User: The target is the YdhG-like domain-containing protein from Flavobacteriia, and this stretch may be only one domain of it: MSTPIFPPNRPFTKKRCFEWRAFIRTQCPNAEEVISYGMPAFKETKVLVYYEAFKNHVGFYPTAAPIVRFEEELKASGLTFSKGAVQLPLTGVWPEALLIQMIAYRQEVAGVKVLRS
The binder is an 80-residue minibinder that starts out as: PSLVERLEILIDQIQTRIDEAQVLQDNTEGKIQDVRLSQPVDNDLIAAYKRIYGALEEIERGFQELKAIVEGMLAEAKAQ

Modelled complex:
């Protein structure tokens, strides 16, 4: 366990986590920020994404569907990922276009209503 | 709502639980990795997180099995 989310000797992690939070907020302007399972999260009708700061990365949790959909792009980006998580490095430039696509896809899957008038 | 609509809603609810279990599994692995970076490494805490990870795998498996049952029910309802 990291002792705090933002340990005093890791100010870079804290800054990156705030940058990530701000980024998600621009992509999910109507989402409520909540704590779910002890993680900060963005919720509309259901939680869209979770995130959490770790010692060496920020964990981005868009759930499995966006990760499956964009697996080849994630491989090409060099990001480490798993079935429910993408690890965002604390340095360098994020692949913002890919992350935007993943968040948009998550919104579609989570918020798609089958109803159409 | 029709039986088909009710079953579709239930499948979506089950899928939400599966998604959450997978997120929690990966989050637990992240916590394990942070503990491994500590000095000294707390092996008892790692073992506890590994037990939590395994419990989450069991929870996910249960919801996957339930989803399969309800999907079968949905297919049957659509064939009516």
């Amino acid at each position: 366990m990291s002792t705090p989310i933002f340990p005093p000797n890791r100010p870079f992690t804290k800054k990156r986590c705030f940058e990530w939070r701000a980024f998600i907020r621009t992509q999910c302007p109507n989402a409520e920020e909540v704590i779910s399972y002890g993680m900060p999260a963005f919720k509309e009708t259901k939680v869209l994404v979770y995130y959490e700061a770790f010692k060496n990365h920020v964990g981005f949790y868009p759930t499995a569907a966006p990760i499956v959909r964009f697996e080849e792009e994630l491989k090409a980006s060099g990001l480490t990922f798993s079935k429910g998580a993408v690890q965002l490095p604390l340095t360098g430039v994020w692949p913002e276009a890919l992350l935007i696509q993943m968040i948009a896809y998550r919104q579609e899957v989570a918020g798609v209503k089958v109803l159409r008038s | 709502p029709s039986l088909v609509e009710r079953l579709e809603i239930l499948i979506d609810q089950i899928q939400t639980r599966i998604d959450e279990a997978q997120v929690l599994q990966d989050n637990t692995e992240g916590k394990i990795q942070d503990v491994r970076l500590s000095q000294p490494v707390d092996n008892d805490l790692i073992a506890a997180y590994k037990r939590i990870y395994g419990a989450l795998e069991e929870i996910e498996r249960g919801f996957q099995e339930l989803k399969a049952i309800v999907e079968g029910m949905l297919a049957e309802a659509k064939a009516q």
Every structure and every binding outcome discussed here is computed, not measured at the bench. The first candidate carries two mutations on helix 1, L24->Q and L37->T. Does it bind the target less well than the parent, meaning the best design so far?

Expert: Yes, much less well, by prediction. In the parent, L24 packs on the target's Y37 and L37 packs on its K55. Q24 keeps the Y37 contact and adds an H-bond to that residue's backbone, while T37 swaps packing for an H-bond to K55. Elsewhere, the binder's N27 loses its H-bonds to E52 and Y61, and K31 loses its salt bridge with E52. A likely reason is that two greasy side chains become polar, but the pair can't be split. The parent stays as it is.

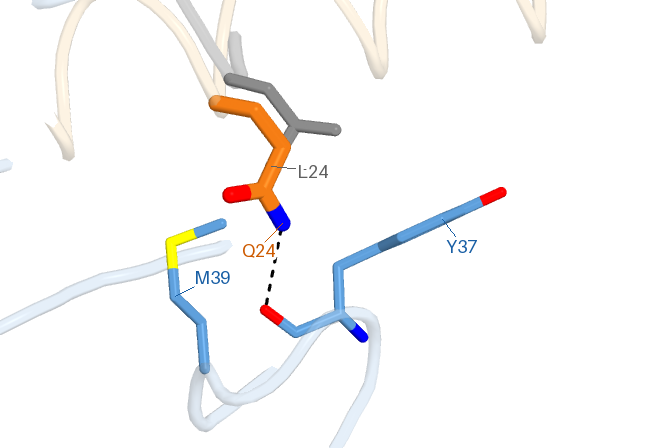
L24->Q, with the old side chain in gray, the new one in orange and the target's Y37 and M39 in blue. Only one of the repeated predictions is pictured each time, with dashes for its possible hydrogen bonds; the description keeps to bonds found in a majority of the models.

User: Next, N27->I together with D34->Y, both on helix 1. Is this candidate predicted to bind more strongly?

Expert: No, it appears to bind far more weakly. N27 starts out packed on the target's M39 and Y61, with H-bonds to E52 and Y61. D34 packs on F54 and K55, and exchanges H-bonds with K55 through both its side chain and its backbone. With I27 and Y34, the model can't settle either residue in a reliable position. Both mutations remove polar groups that were in use, which may be the trouble, though neither can be blamed alone. Neither is kept.

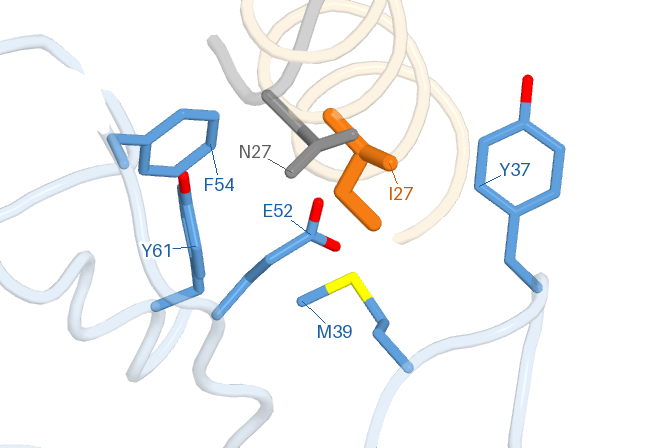
N27->I, shown with the target's Y37, M39, E52, F54 and Y61.

User: Take D19->N with N27->Q, again on helix 1. Does that candidate gain or lose affinity compared with the parent?

Expert: It is predicted to lose affinity, and by a wide margin. D19 packs on the target's T63 in the parent, and N27 makes the contacts with M39, E52 and Y61 just described. Neither N19 nor Q27 gets a dependable placement in the model. Q27 keeps the same polar group on a longer side chain, so its extra length may not fit, but D19->N changes at the same time. The parent is unchanged.

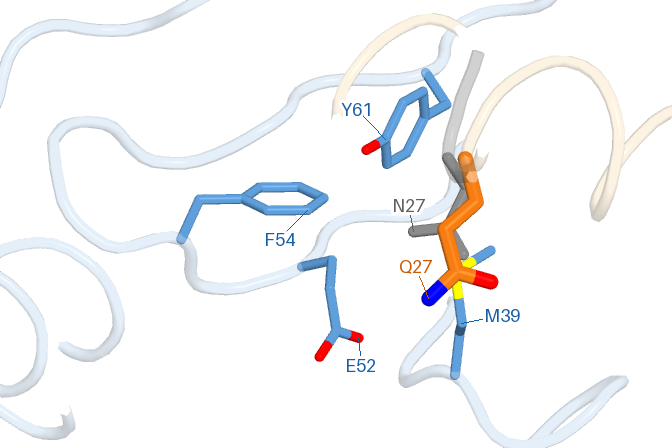
N27->Q, shown with the target's M39, E52, F54 and Y61.

User: How would binding shift if the binder took on E60->D, over on helix 2?

Expert: It would probably strengthen, by a clear step. E60 forms a salt bridge with the target's K83, and D60 forms the same one. Aspartate carries the same charge on a shorter side chain, so the contacts agree with the swap being tolerated but don't explain why it helps. D60 joins the parent.

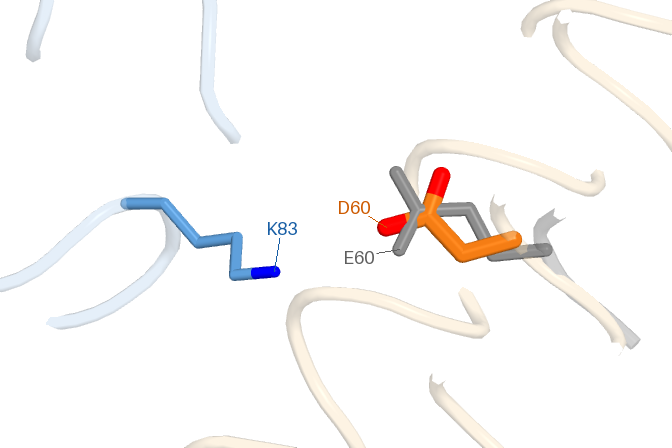
E60->D, shown with the target's K83.

User: Say we engineer Q25->L and D34->E into helix 1 of that new parent. Gain, loss, or no real change?

Expert: A large loss, according to the prediction. Q25 has an H-bond to the target's K83, and L25 has no lasting contact with the target. E34 still packs on F54 and K55 and still bonds to the backbone of K55, but the H-bond from the binder's own backbone disappears. V23 also lets go of T63, L37 of K55, and D60 of K83. Leucine's side chain can't form an H-bond, which probably accounts for the lost K83 contact. How much of the damage belongs to each mutation is unknown, and both are dropped.

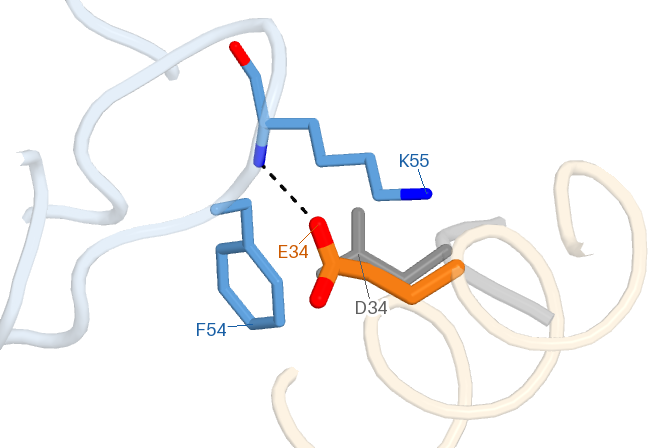
D34->E, shown with the target's F54 and K55.

User: In short, what is the expected effect of D26->S combined with D34->E, both on helix 1?

Expert: Expected to diminish binding severely. D26 sits against the target's G84 and A85, with H-bonds to S82 and to the backbones of G84 and A85. S26 still packs there and touches Y61, but keeps only the bond to G84. E34 holds on to F54 and the backbone of K55, while losing its packing on K55 and its own backbone's H-bond. L37 leaves K55 too. D19 gains a salt bridge with R106, which evidently doesn't make up for the rest. Serine is smaller and uncharged, so it may simply reach fewer partners. The parent carries on without either mutation.

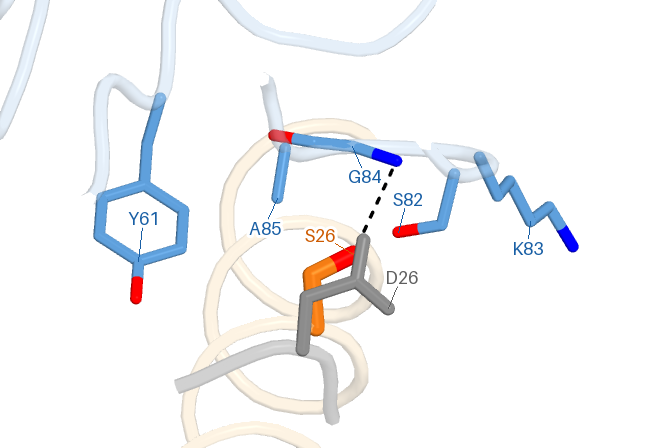
D26->S, shown with the target's Y61, S82, K83, G84 and A85.

User: Now E29->N on helix 1 and E76->A on helix 2. Does this candidate bind less well than the parent?

Expert: No, it is predicted to bind better, by a clear step. Yet neither E29 nor E76 has a steady contact with the target, and N29 and A76 don't either. The contacts therefore give no reason for the gain, and nothing shows which mutation matters. Both are carried forward.

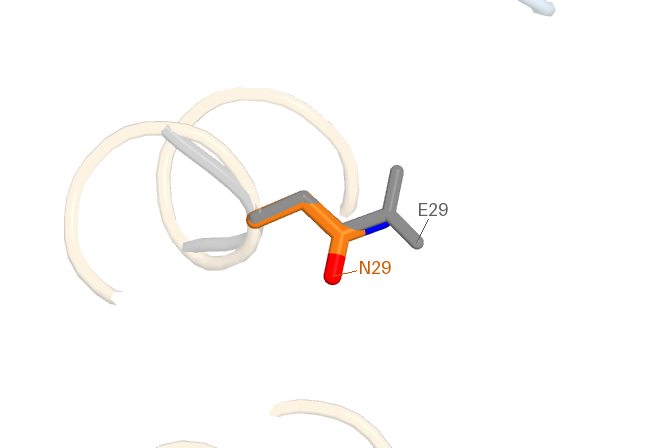
E29->N, where no target residue is close enough to be drawn.

User: K31->D reverses a charge on helix 1. Is it predicted to bind more strongly?

Expert: No, it appears to bind far more weakly. K31 forms a salt bridge with the target's E52, and the model finds no trustworthy placement for D31. Like charges repel, so an aspartate facing E52 is a plausible cause. This mutation was made alone, so the loss is its own. K31 stays.

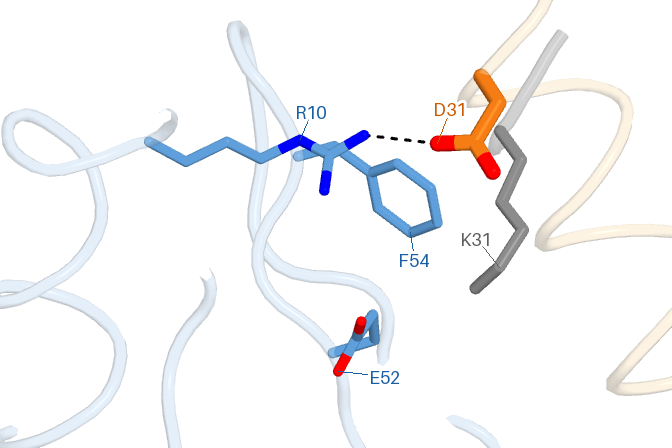
K31->D, shown with the target's R10, E52 and F54.

User: D19->N returns, this time with Q25->R, both on helix 1. Does affinity rise or fall?

Expert: It is predicted to fall, clearly though not drastically. N19 packs on the target's T63 just as D19 does. Q25 only grazes K83 in this parent, and R25 makes equally faint contact with K83 and G84. Around them, Q22 loses K83, V23 loses T63 and D60 loses its salt bridge with K83. Putting a positive arginine near a positive lysine may be part of the problem, but the two mutations aren't separated. Neither is kept.

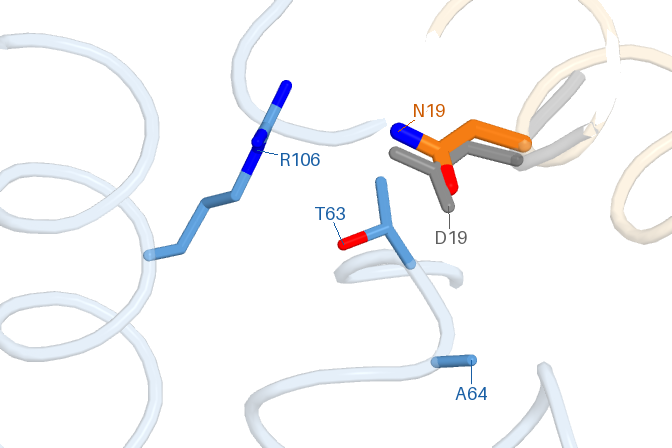
D19->N, shown with the target's T63, A64 and R106.

User: How would binding shift if N27 on helix 1 became valine, N27->V, with nothing else changed?

Expert: It would probably not shift. N27 packs on the target's M39 and Y61 and has H-bonds to E52 and Y61. V27 keeps the packing and loses both bonds. Valine is nonpolar and can still pack on those two residues, which may offset the loss. This also warns against blaming the earlier N27 candidates' failures on missing H-bonds alone. With no gain, the parent keeps N27.

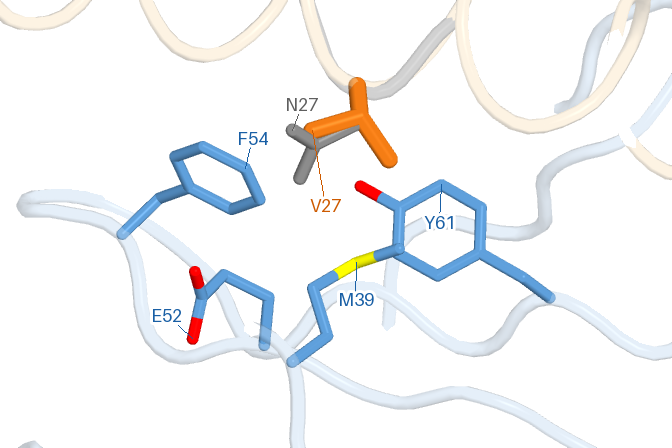
N27->V, shown with the target's M39, E52, F54 and Y61.

User: Say we engineer Q33->N and L37->V, further along helix 1. Gain, loss, or no real change?

Expert: No real change is predicted. Q33 makes only faint contact with the target's H57 and Q87, and the shorter N33 makes none that lasts. L37 packs on K55, while V37 just skims K55 and N56. Valine is smaller than leucine, which fits the thinner contact, and the prediction doesn't penalize it here. The parent stays put.

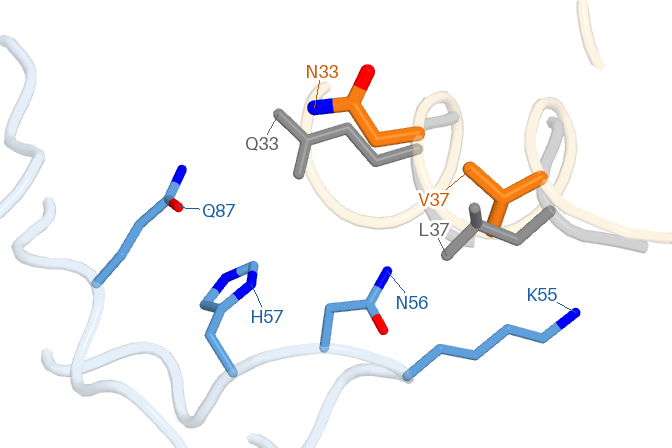
L37->V and Q33->N, shown with the target's K55, N56, H57 and Q87.

User: What is the expected effect of E8->Q, near the start of helix 1?

Expert: Expected to have no real effect. E8 has a marginal contact with the target's S117, and Q8 has nothing steady. T16 picks up an H-bond to K46, without visible benefit. A residue at the margin of the interface probably has little to lose. E8 remains.

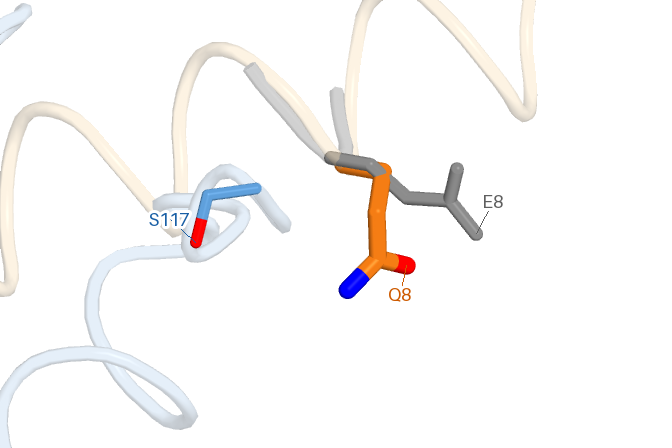
E8->Q, shown with the target's S117.

User: Does a candidate with T16->D and D26->G, both on helix 1, bind less well than the parent?

Expert: No, it is predicted to bind better, by a clear step. T16 makes slight contact with the target's K46, whereas D16 packs on it and forms a salt bridge, as opposite charges should. G26 goes the other way: D26's H-bonds to S82, G84 and A85 vanish, leaving faint contact with Y61, S82 and A85. Q33 gains an H-bond to Q87, and N27 loses its bond to Y61. The new salt bridge is the obvious explanation, but this pair alone can't prove it. Both mutations enter the parent.

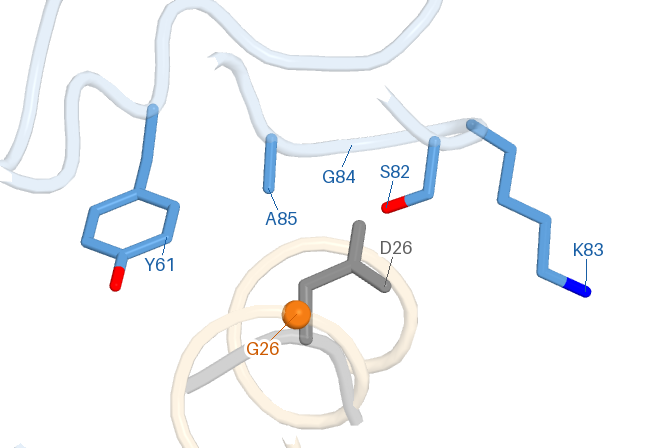
D26->G, shown with the target's Y61, S82, K83, G84 and A85.

User: Then put threonine back with D16->T, leaving G26 in place. Is that predicted to bind more strongly?

Expert: No, it appears comparable. T16 loses the salt bridge and the packing, and again has only light contact with the target's K46. Since G26 with T16 ranks about level with G26 and D16 together, most of the previous gain seems to come from D26->G, even though that mutation gives up H-bonds. The contacts don't say why. D16 stays in the parent.

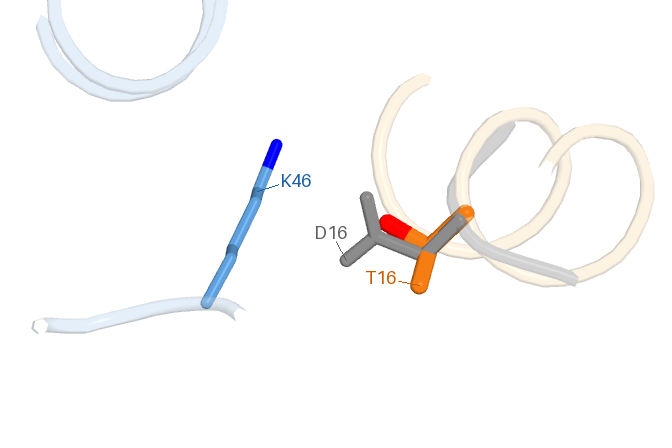
D16->T, shown with the target's K46.

User: D16->H with G30->F, both on helix 1: does affinity rise or fall?

Expert: It is predicted to fall, by a clear step. H16 still packs on the target's K46 but has no salt bridge. G30 hardly meets F54 and H57, while F30 spreads over F54, H57, G59, Y61, A85, V86 and Q87. D19 also gains a salt bridge with R106, and N27 an H-bond to Y61. So more contact comes with weaker predicted binding. Losing the salt bridge cost little in D16->T, so the bulky phenylalanine is the likelier culprit, though it wasn't tried alone. Both are left out.

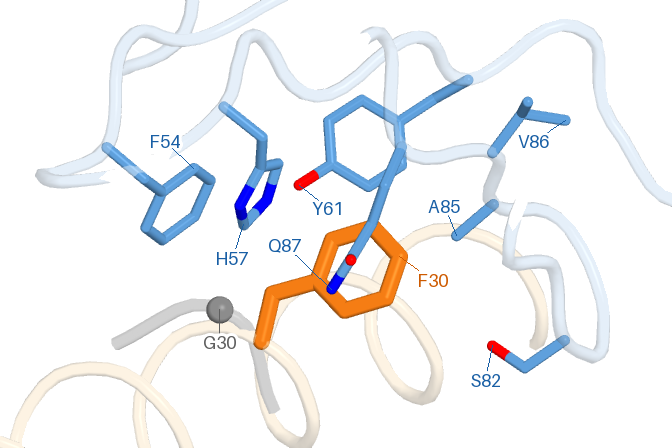
G30->F, shown with the target's F54, H57, Y61, S82, A85, V86 and Q87.

User: How would binding shift with V23->I, in the middle of the helix 1 contacts?

Expert: It would probably not shift. V23 packs on the target's Y50, Y61 and T63, and I23 packs on the same three. Q33 loses its H-bond to Q87. Isoleucine is only slightly larger and just as nonpolar, which fits the even result. V23 stays.

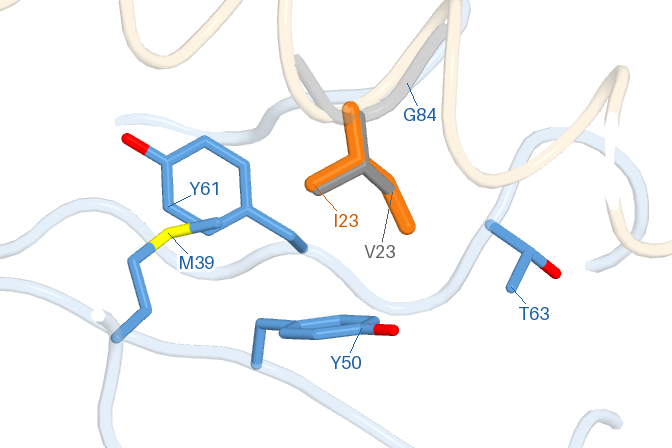
V23->I, shown with the target's M39, Y50, Y61, T63 and G84.

User: Say we engineer V23->Y and G30->E into helix 1. Gain, loss, or no real change?

Expert: A large loss is predicted, although the contact list looks richer. Y23 packs on the target's Y37, M39, Y50 and Y61 and has an H-bond to Y50, but it leaves T63. E30 packs on F54, H57, Y61 and Q87, with H-bonds to H57 and Y61. N27 regains its bond to Y61, and L37 drops N56. Those contacts don't explain the drop. Both new side chains are much larger than the old ones, so crowding is possible. Neither is adopted.

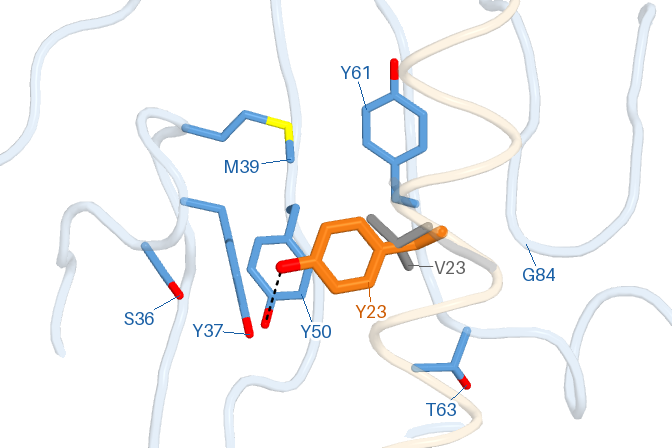
V23->Y, shown with the target's S36, Y37, M39, Y50, Y61, T63 and G84.

User: And what is the expected effect of G26->Y with N27->W, neighbors on helix 1?

Expert: Expected to diminish binding severely. G26 has only faint contacts, while Y26 packs on the target's Y61, K83, G84 and A85 and bonds to the backbone of G84. W27 keeps M39 and the H-bond to E52, and trades Y61 for F54. V23 moves from T63 to M39, Q22 loses K83, and Q33 loses Q87. Two large aromatic side chains may push their neighbors out of place, but the mutations come as a pair. The parent stands.

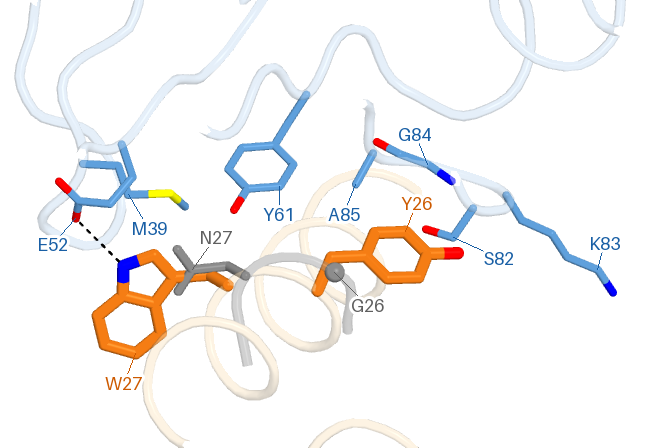
N27->W and G26->Y, shown with the target's M39, E52, Y61, S82, K83, G84 and A85.

User: Which design is the best overall, then?

Expert: The parent that came out of T16->D with D26->G. It carries five mutations, T16->D, D26->G, E29->N, E60->D and E76->A, and is predicted to bind far better than the starting design. Its sequence is: PSLVERLEILIDQIQDRIDEAQVLQGNTNGKIQDVRLSQPVDNDLIAAYKRIYGALEEIDRGFQELKAIVEGMLAAAKAQ

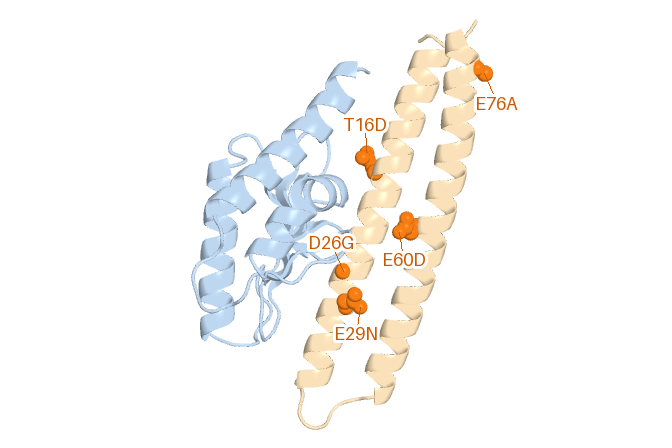
The whole final complex, with the target in pale blue, the binder in pale orange and the side chains that differ from the start as orange spheres.

User: What does this target want from a binder?

Expert: The predictions favor one helix doing most of the work, with charges matched to the target. Acids suit its lysines: D12 and D16 pair with K46, and D60 on helix 2 pairs with K83. D16 looks helpful rather than essential, since threonine does about as well. K31 should stay positive near E52 and F54, because reversing its charge alone is very costly.

In the center, position 23 favors a mid-sized nonpolar side chain that packs on Y50, Y61 and T63. Valine and isoleucine rank alike, and tyrosine fails in a pair. Position 27 accepts asparagine or valine against M39 and Y61, while isoleucine, glutamine and tryptophan all appear in losing pairs. L24 on Y37 and D34 on F54 and K55 are best left alone, though their replacements were never tested singly. L37 can apparently shrink to valine. E20, which bonds to Y37, was never varied.

Small residues seem right at 26 and 30. Glycine at 26 appears to help, and the bulkier choices at both positions came in losing pairs. The broader caution is to avoid judging a mutation by its number of contacts: several candidates gain contacts and are still predicted to bind worse, while E29->N with E76->A helps without touching the target.